Q: Which surface of the bacterial type II secretion system protein GspG C-terminal domain-containing protein does this antibody Fv cover?

The target is MKMKQLALALLLISSLTACKAAEDAQKTIEEGAKLTTGQIDRAKVLSDLTQITGALATYRMQNEKYPDSLKDLNLSLNYPQDLEYDAKTGNVRSKTFPDL

The starting design is VH: QVQLTESGPGLVAPSQSLSITCTVSGFSLTKYFVHWVRQPPGKGLEWLVVILSNGSAYYNSALKSRLSISKDNSKSQVFLKMNSLQTDDTAMYYCARDLVMDYWGQGTTLTVSS VL: DIELTQSPATLSVTPGDSVSLSCRASQSLQFDLHWYQQKSHESPRLLIKYAYIPESGIPSRFSGSGSGTDFTLSINSVETEDFGMYFCQQNIGLEFTFGGGTKLEIK

Backbone model:
């Protein structure tokens, strides 16, 4: 590759990397804004909690203990950051909707 | 199509043992739990035992000393044994599938009569 | 041991009425509470799982609510085919238990 073609390729890669970083930052800001504005969907939180309830019951029966982390359940959750989990009791609650 | 079918002796004398079979089709016993649940005439449902996909079992603690469950995955069969039968063991016996009992058999009647 | 108390024991209603059946647990179940229907001479049928989720093919007049210790099965506009027994059931931990049932009967 000629020196000019290599330099152009490096510039294009750098630009694509910066665009992806900007896209990732925008997505993080949008997710944070949803959490701070109360845009967390109650129906999706309920779906998360019921899905977790079933997976915890199965895990407990198969392993005779609760998992150390909800990540061990391998679930695709809508709002994992909104959840508080107690591995000793298997209790899960939503920070936004504690009445659930 | 998911089906569960119970079969058993129908009538047994007190103090004897029961053996009943749940034959399943449309799903694998290596992937699903199976329960036994009984219902005395005119009364409610009483959970007896579950066998997990991996073969582990959990029993109703009040009946555990008299119950055993096993299965044959290749024959699609689950077996319940109950020892020391008494007249109050007279009931309809059902098998049911999975953690939340989404499919039930038609049941088999056991009468324990002296 | 977890106890489930269903109330009332019997509901006598006219078709078209709306009703609520109660199930109360002796300790928190979170969402691990399920509802079954049993018509005369039939096997139990799963209606509602995890307190809220209807099983496939269940009529929309059936709905569940509650969490923790207090749960409700609601039937909006009871139909003649709905008469029978209703059981709640829990499976938290290693134990499965049923409530005593509520009989829904024609008035």
């Amino acid at each position: 590759m000629k020196m000019k073609q290599l330099a152009l390729a490096l510039l294009l890669i750098s630009s694509l990397t910066a665009c992806k970083a900007a896209e990732d930052a925008q997505k993080t800001i949008e997710e944070g804004a949803k959490l701070t504005t109360g845009q967390i969907d109650r129906a999706k939180v309920l779906s998360d909690l019921t899905q977790i309830t079933g997976a915890l019951a199965t895990y407990r029966m198969q392993n005779e203990k609760y998992p150390d982390s909800l990540k061990d359940l391998n679930l695709s959750l809508n709002y994992p950051q909104d959840l508080e989990y107690d591995a000793k009791t298997g209790n899960v609650r939503s920070k936004t909707f504690p009445d659930l | 199509q998911v089906q569960l079918t119970e079969s058993g002796p129908g009538l047994v004398a007190p103090s004897q043992s029961l053996s009943i079979t749940c034959t399943v089709s449309g799903f694998s016993l290596t992937k699903y739990f199976v329960h036994w649940v009984r219902q005395p005439p005119g009364k409610g449902l009483e959970w007896l035992v579950v066998i997990l996909s991996n073969g582990s079992a959990y029993y109703n603690s009040a009946l555990k000393s008299r119950l055993s469950i096993s299965k044959d995955n290749s024959k699609s069969q689950v077996f319940l044994k109950m020892n020391s039968l008494q007249t109050d063991d007279t009931a309809m016996y059902y098998c049911a599938r999975d953690l939340v009992m989404d499919y039930w058999g038609q049941g088999t009647t056991l009468t324990v009569s002296s | 041991d977890i106890e489930l108390t269903q109330s009332p024991a019997t509901l006598s209603v006219t078709p078209g009425d709306s009703v609520s059946l109660s199930c109360r647990a002796s300790q928190s179940l979170q969402f691990d509470l399920h509802w079954y229907q049993q018509k005369s001479h039939e096997s139990p049928r799963l209606l509602i799982k995890y307190a809220y989720i209807p099983e496939s093919g269940i009529p929309s007049r059936f709905s569940g609510s509650g969490s923790g210790t207090d749960f409700t099965l609601s039937i909006n506009s009871v139909e003649t085919e709905d008469f029978g027994m209703y059981f709640c059931q829990q499976n938290i931990g290693l134990e499965f238990t049923f409530g005593g049932g509520t009989k829904l009967e024609i008035k």

A: It covers mainly a helical face, plus part of a strand and the C-terminus. All structures and binding outcomes here are computed predictions, and none comes from an assay. Numbering is sequential along each chain. Binder residues are marked VH or VL; unmarked ones belong to the target. Each step starts from the baseline, the best design so far.

Q: What does VH F33→Y/VH L52→F do?

A: VH F33 grazes T58, M61 and Q62, and VH L52 rests against M61 and Q62. Computed binding goes down sharply. The variant has no reliable pose, so crowding by the larger side chains is only a guess.

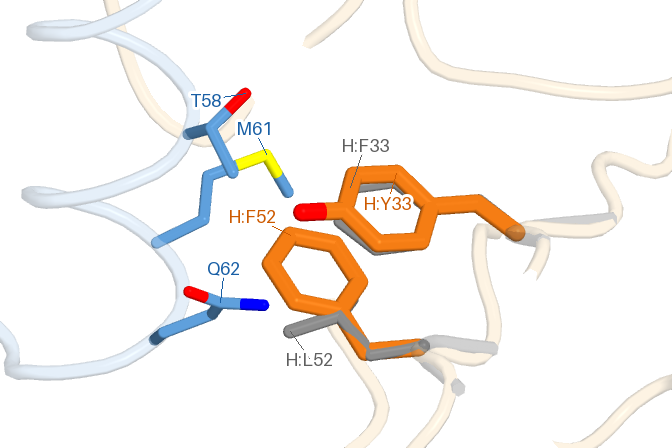
VH F33→Y/VH L52→F is overlaid on the earlier pose, with old side chains gray, new ones orange, and target T58, M61 and Q62 blue. Dashes in these pictures mark polar contacts in a single prediction; only those that persist from model to model count as bonds in the text.

Q: And VH L52→T/VL N91→G?

A: VH L52 lies against M61 and Q62, while VL N91 brushes A57. The modelled interface improves, making this the baseline. VH T52 keeps M61, and VL G91 has no stable contact. VH F33 settles onto M61 and Q62, and VH S53 hydrogen-bonds to Q62. Smaller residues may let their neighbours approach, though neither swap is isolated.

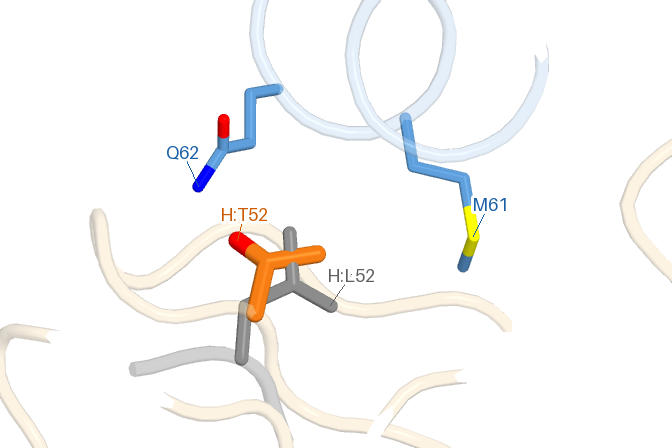
VH L52→T is shown with M61 and Q62.

Q: What about VH Y58→A/VL D32→L?

A: VH Y58, in CDR-H2, presses on M61 and hydrogen-bonds to its backbone; VL D32 contacts T53. Predicted binding is weaker. VL L32 still meets T53, but VH A58 loses M61, the likelier cost.

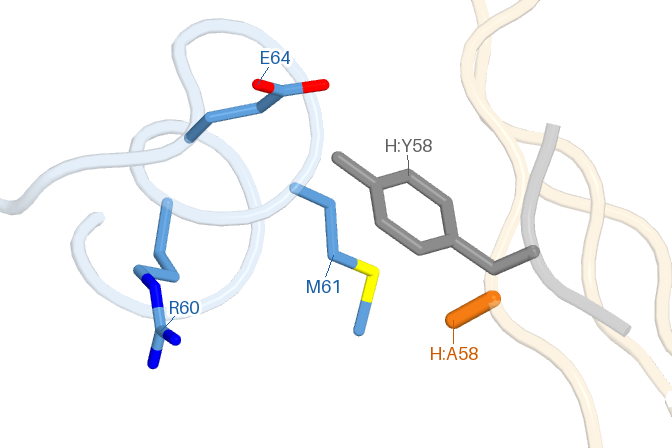
VH Y58→A is shown with R60, M61 and E64.

Q: How does VL F96→Y fare?

A: This CDR-L3 ring sits against M61. Computed binding is essentially unchanged, so the baseline stays. Tyrosine keeps the contact and VH L99 gains G54, but the hydroxyl apparently adds little.

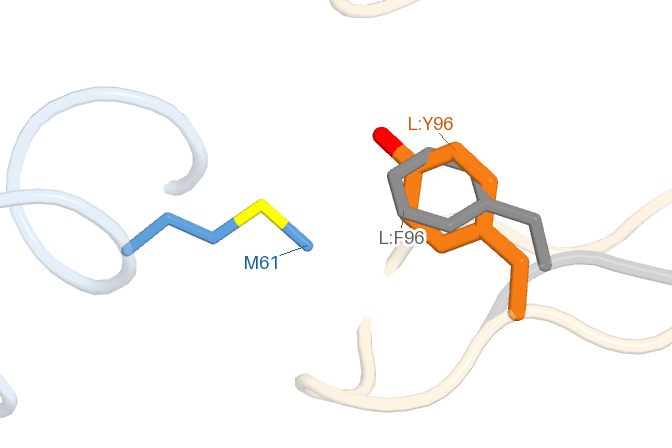
VL F96→Y appears beside M61.

Q: And VL Y50→D?

A: The CDR-L2 tyrosine covers T50, T53 and G54. The swap is predicted to diminish binding. Aspartate reaches only T50, probably because a short, charged group cannot replace a ring lying over the flat spot that glycine leaves on a helix.

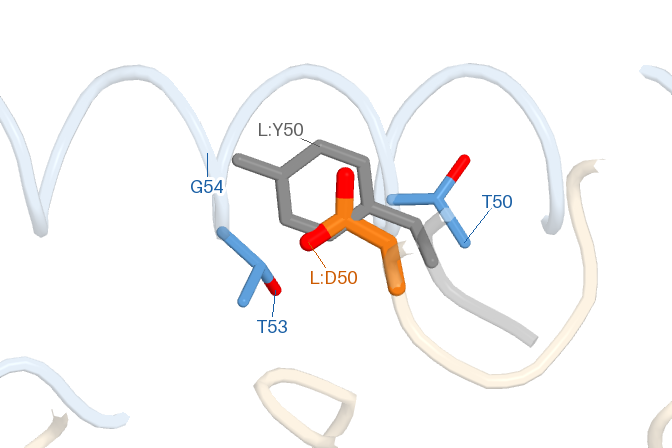
VL Y50→D appears with T50, T53 and G54.

Q: What happens with VH Y58→L?

A: The tyrosine holds M61 through packing and a backbone hydrogen bond. The modelled interface deteriorates greatly. Leucine retains the packing without the bond, while VH F33 loses T58 and VH N54 stops resting on Q62. Hydrophobic contact alone seems insufficient here.

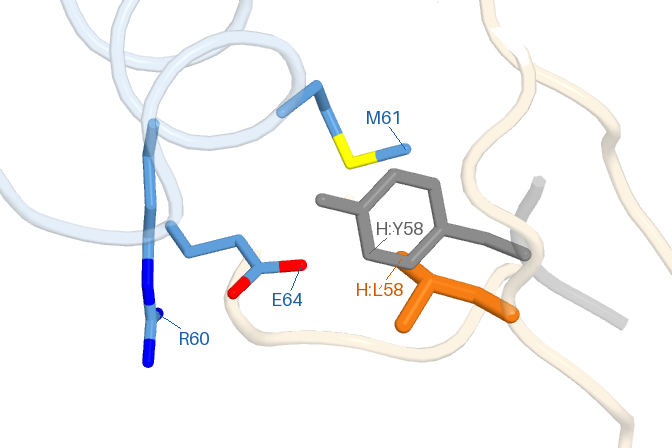
VH Y58→L is drawn with R60, M61 and E64.

Q: And with VH S56→N?

A: This CDR-H2 serine only skims M61 and Q62. Predicted binding is stronger, and the swap joins the baseline. Asparagine hydrogen-bonds to the backbone of both residues, its longer amide plausibly reaching groups left exposed where the helix ends.

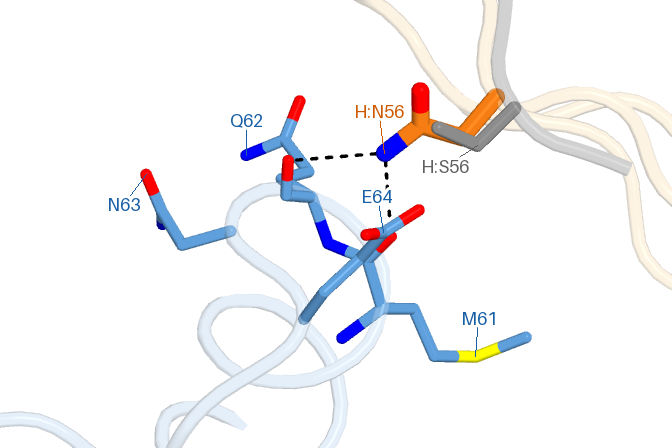
VH S56→N is drawn with M61, Q62, N63 and E64.

Q: What does VH L99→P/VL G93→K do?

A: VH L99, in CDR-H3, leans on G54 and A57; VL G93 grazes R60. Computed binding goes down. Proline makes no lasting contact, and lysine still only grazes R60. Lost packing may be responsible, though a positive charge near arginine could also hurt.

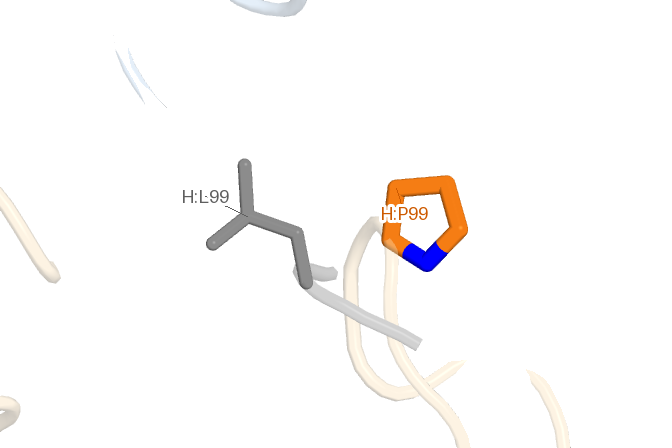
VH L99→P is shown with the old binder overlaid on the new pose and no target residue near enough to draw.

Q: How about VH F33→I/VH V50→P?

A: VH F33, in CDR-H1, now covers T58, M61 and Q62, while VH V50 brushes M61. This variant is expected to be a much weaker binder. Proline meets M61, but isoleucine scarcely reaches it, and VH N56 loses its bond there. Both ring removal and backbone distortion by proline are plausible causes.

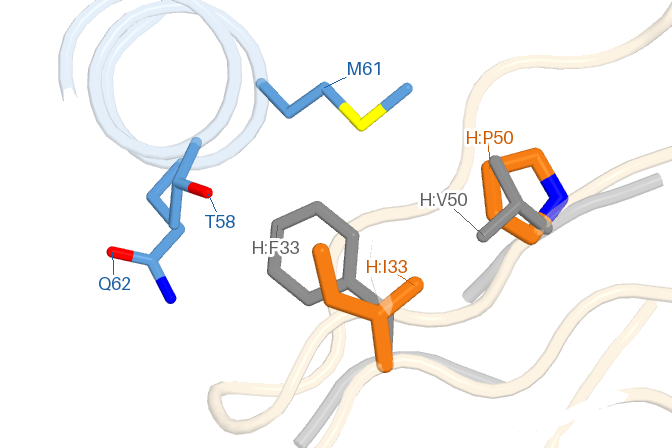
VH F33→I/VH V50→P appears with T58, M61 and Q62.

Q: And VH Y58→S/VH L99→T?

A: VH Y58 grips M61, and VH L99 contacts G54 and A57. The pair is predicted to diminish binding. Threonine hydrogen-bonds to T58, but serine lets go of M61, and VH N56 loses its M61 bond. The new polar contact apparently cannot cover those losses.

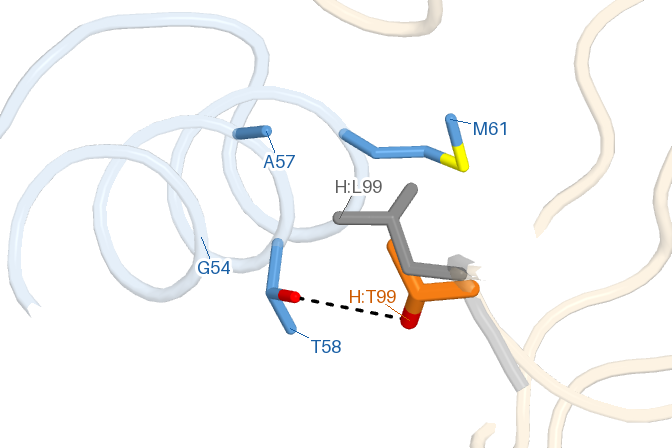
VH L99→T appears with G54, A57, T58 and M61.

Q: What comes of VH A57→T/VL D32→A?

A: Neither residue has a stable target contact in the current baseline. Computed binding goes up, and both swaps carry forward. VH T57 makes no lasting contact, and VL A32 just brushes T53. The contacts do not explain the gain, though removing a charge beside the interface might help.

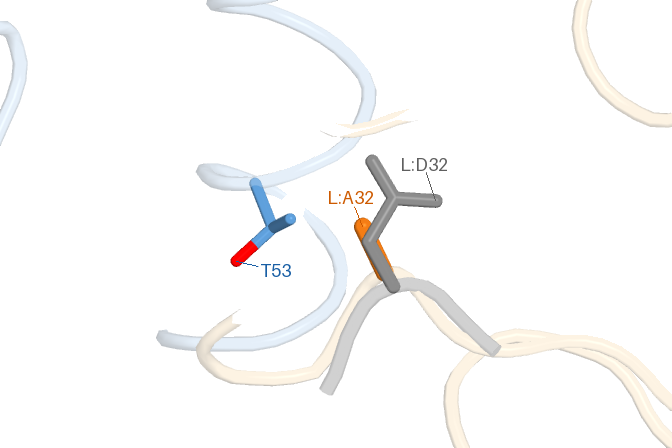
VL D32→A is shown beside T53.

Q: And VH N54→D/VL L94→F?

A: VH N54 nestles against Q62, with hydrogen bonds involving each partner's backbone; VL L94 rests on R60. The modelled interface deteriorates. Phenylalanine touches R60 and M61, while aspartate hydrogen-bonds to Q62 without the packing or backbone bonds. Its side chain cannot donate hydrogen bonds, which may matter.

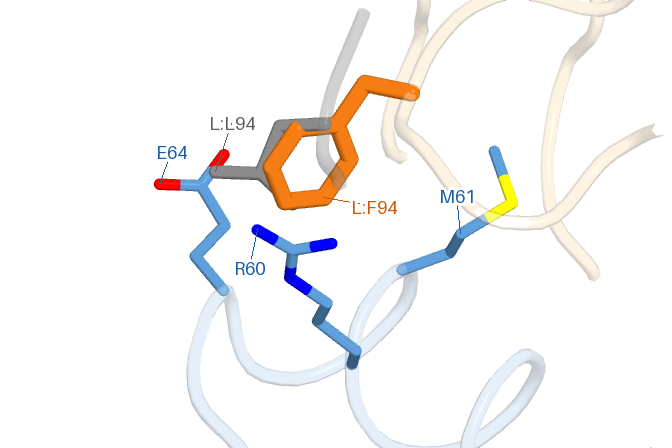
VL L94→F is shown with R60, M61 and E64.

Q: What about VL F31→Q/VL L94→F?

A: VL F31, in CDR-L1, lies among L46, L49, T50 and L100, and VL L94 meets R60. Predicted binding is weaker. VL F94 again adds M61, but glutamine keeps only L46. A polar amide probably suits this leucine-rich patch poorly.

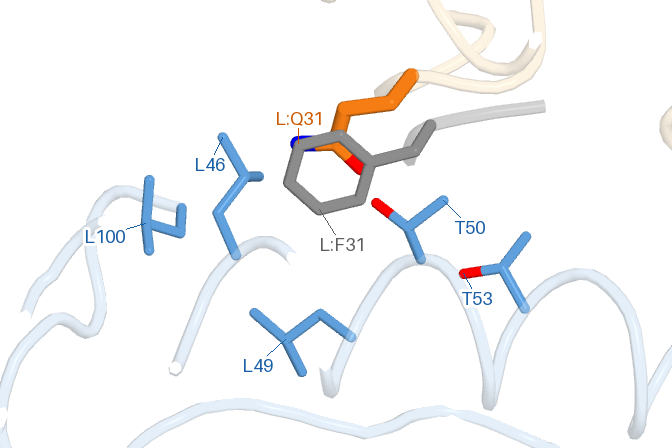
VL F31→Q is drawn with L46, L49, T50, T53 and L100.

Q: And VL F31→Y/VL L94→K?

A: The old residues contact that same patch and R60, respectively. Computed binding goes down. Tyrosine trades L100 for T53, and lysine leaves R60. Charge repulsion or a hydroxyl among leucines could be responsible; this step cannot separate them.

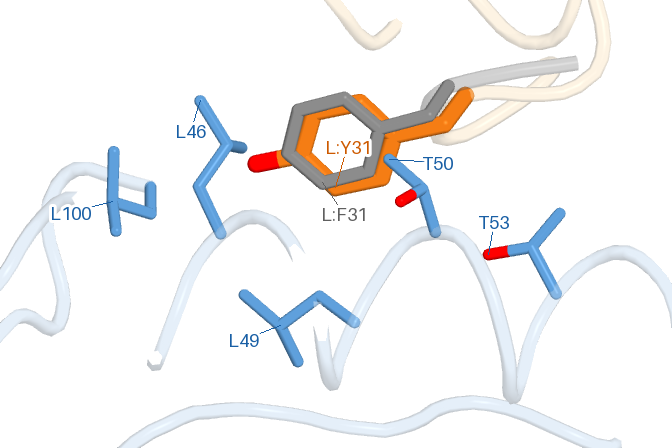
VL F31→Y is drawn with L46, L49, T50, T53 and L100.

Q: How does VH T52→L/VH N54→S fare?

A: VH T52 touches M61, and VH N54 bonds to Q62. The result is expected to be a weaker binder. Leucine reaches M61 and Q62, but serine disengages, and VH F33 loses its packing against T58, M61 and Q62. Leucine may obstruct that ring, and serine may be too short.

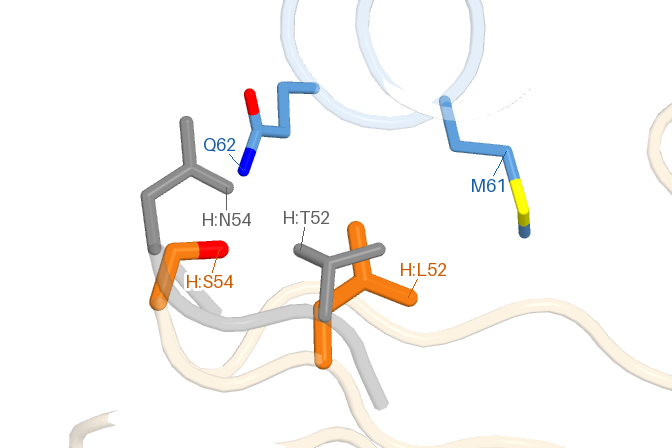
VH T52→L/VH N54→S appears with M61 and Q62.

Q: What does VH V100→T/VL I92→F do?

A: VH V100 has no stable contact, and VL I92 skims R60. The pair is predicted to boost binding and enters the baseline. Threonine stays off the target, while phenylalanine lightly touches R60 and Y66. VH L99 shifts from G54 to T58, and VL F31 gains T53, suggesting an indirect benefit.

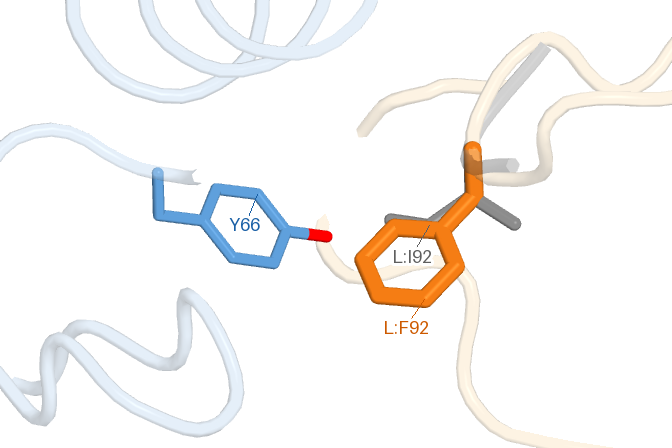
VL I92→F appears beside Y66.

Q: And VH N56→D/VL L94→M?

A: VH N56 bonds to the backbone of M61 and Q62; VL L94 contacts R60. Predicted binding is far weaker. Methionine meets R60 and M61, but aspartate loses the bonds, and nearby VH contacts loosen. Backbone carbonyls would favor an amide donor over a carboxylate, which makes that swap the likelier cause.

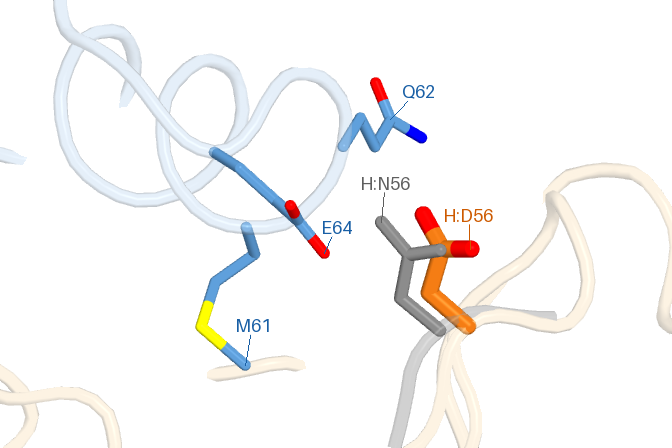
VH N56→D is shown with M61, Q62 and E64.

Q: Which design comes out best overall?

A: It carries VH L52→T/VH S56→N/VH A57→T/VH V100→T and VL D32→A/VL N91→G/VL I92→F. It is expected to be a much stronger binder than the start, and its interface is modelled with confidence.

Its sequence is VH: QVQLTESGPGLVAPSQSLSITCTVSGFSLTKYFVHWVRQPPGKGLEWLVVITSNGNTYYNSALKSRLSISKDNSKSQVFLKMNSLQTDDTAMYYCARDLTMDYWGQGTTLTVSS VL: DIELTQSPATLSVTPGDSVSLSCRASQSLQFALHWYQQKSHESPRLLIKYAYIPESGIPSRFSGSGSGTDFTLSINSVETEDFGMYFCQQGFGLEFTFGGGTKLEIK

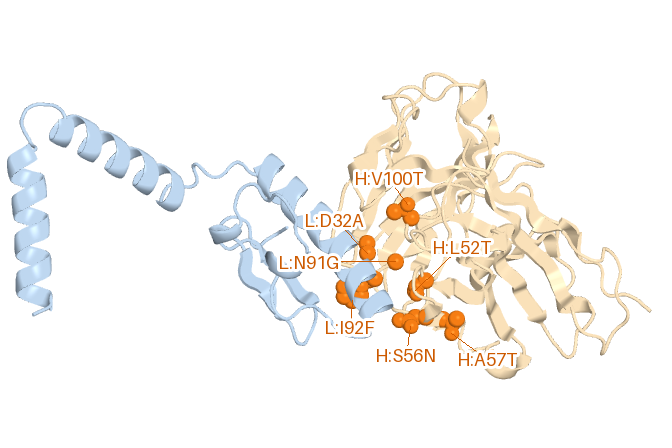
The whole final complex shows the target in pale blue, the binder in pale orange, and side chains changed from the start as orange spheres.

Q: What does this target want from a binder?

A: Around M61 and Q62, the predictions favor aromatic rings at VH F33 and VH Y58, a compact VH T52, and neutral amides at VH N54 and VH N56 that hydrogen-bond to the backbone. Along the helix, they favor VL F31 on the leucine patch, VL Y50 over G54, and hydrophobic VH L99 and VL L94 against A57 and R60, respectively. VL F96 tolerates tyrosine.

Single swaps support VH N56, VH Y58 and VL Y50; the other preferences are inferred from pairs. The predictions argue against shrinking the contacting rings, putting proline at the interface, or replacing those amides or VL Y50 with aspartate.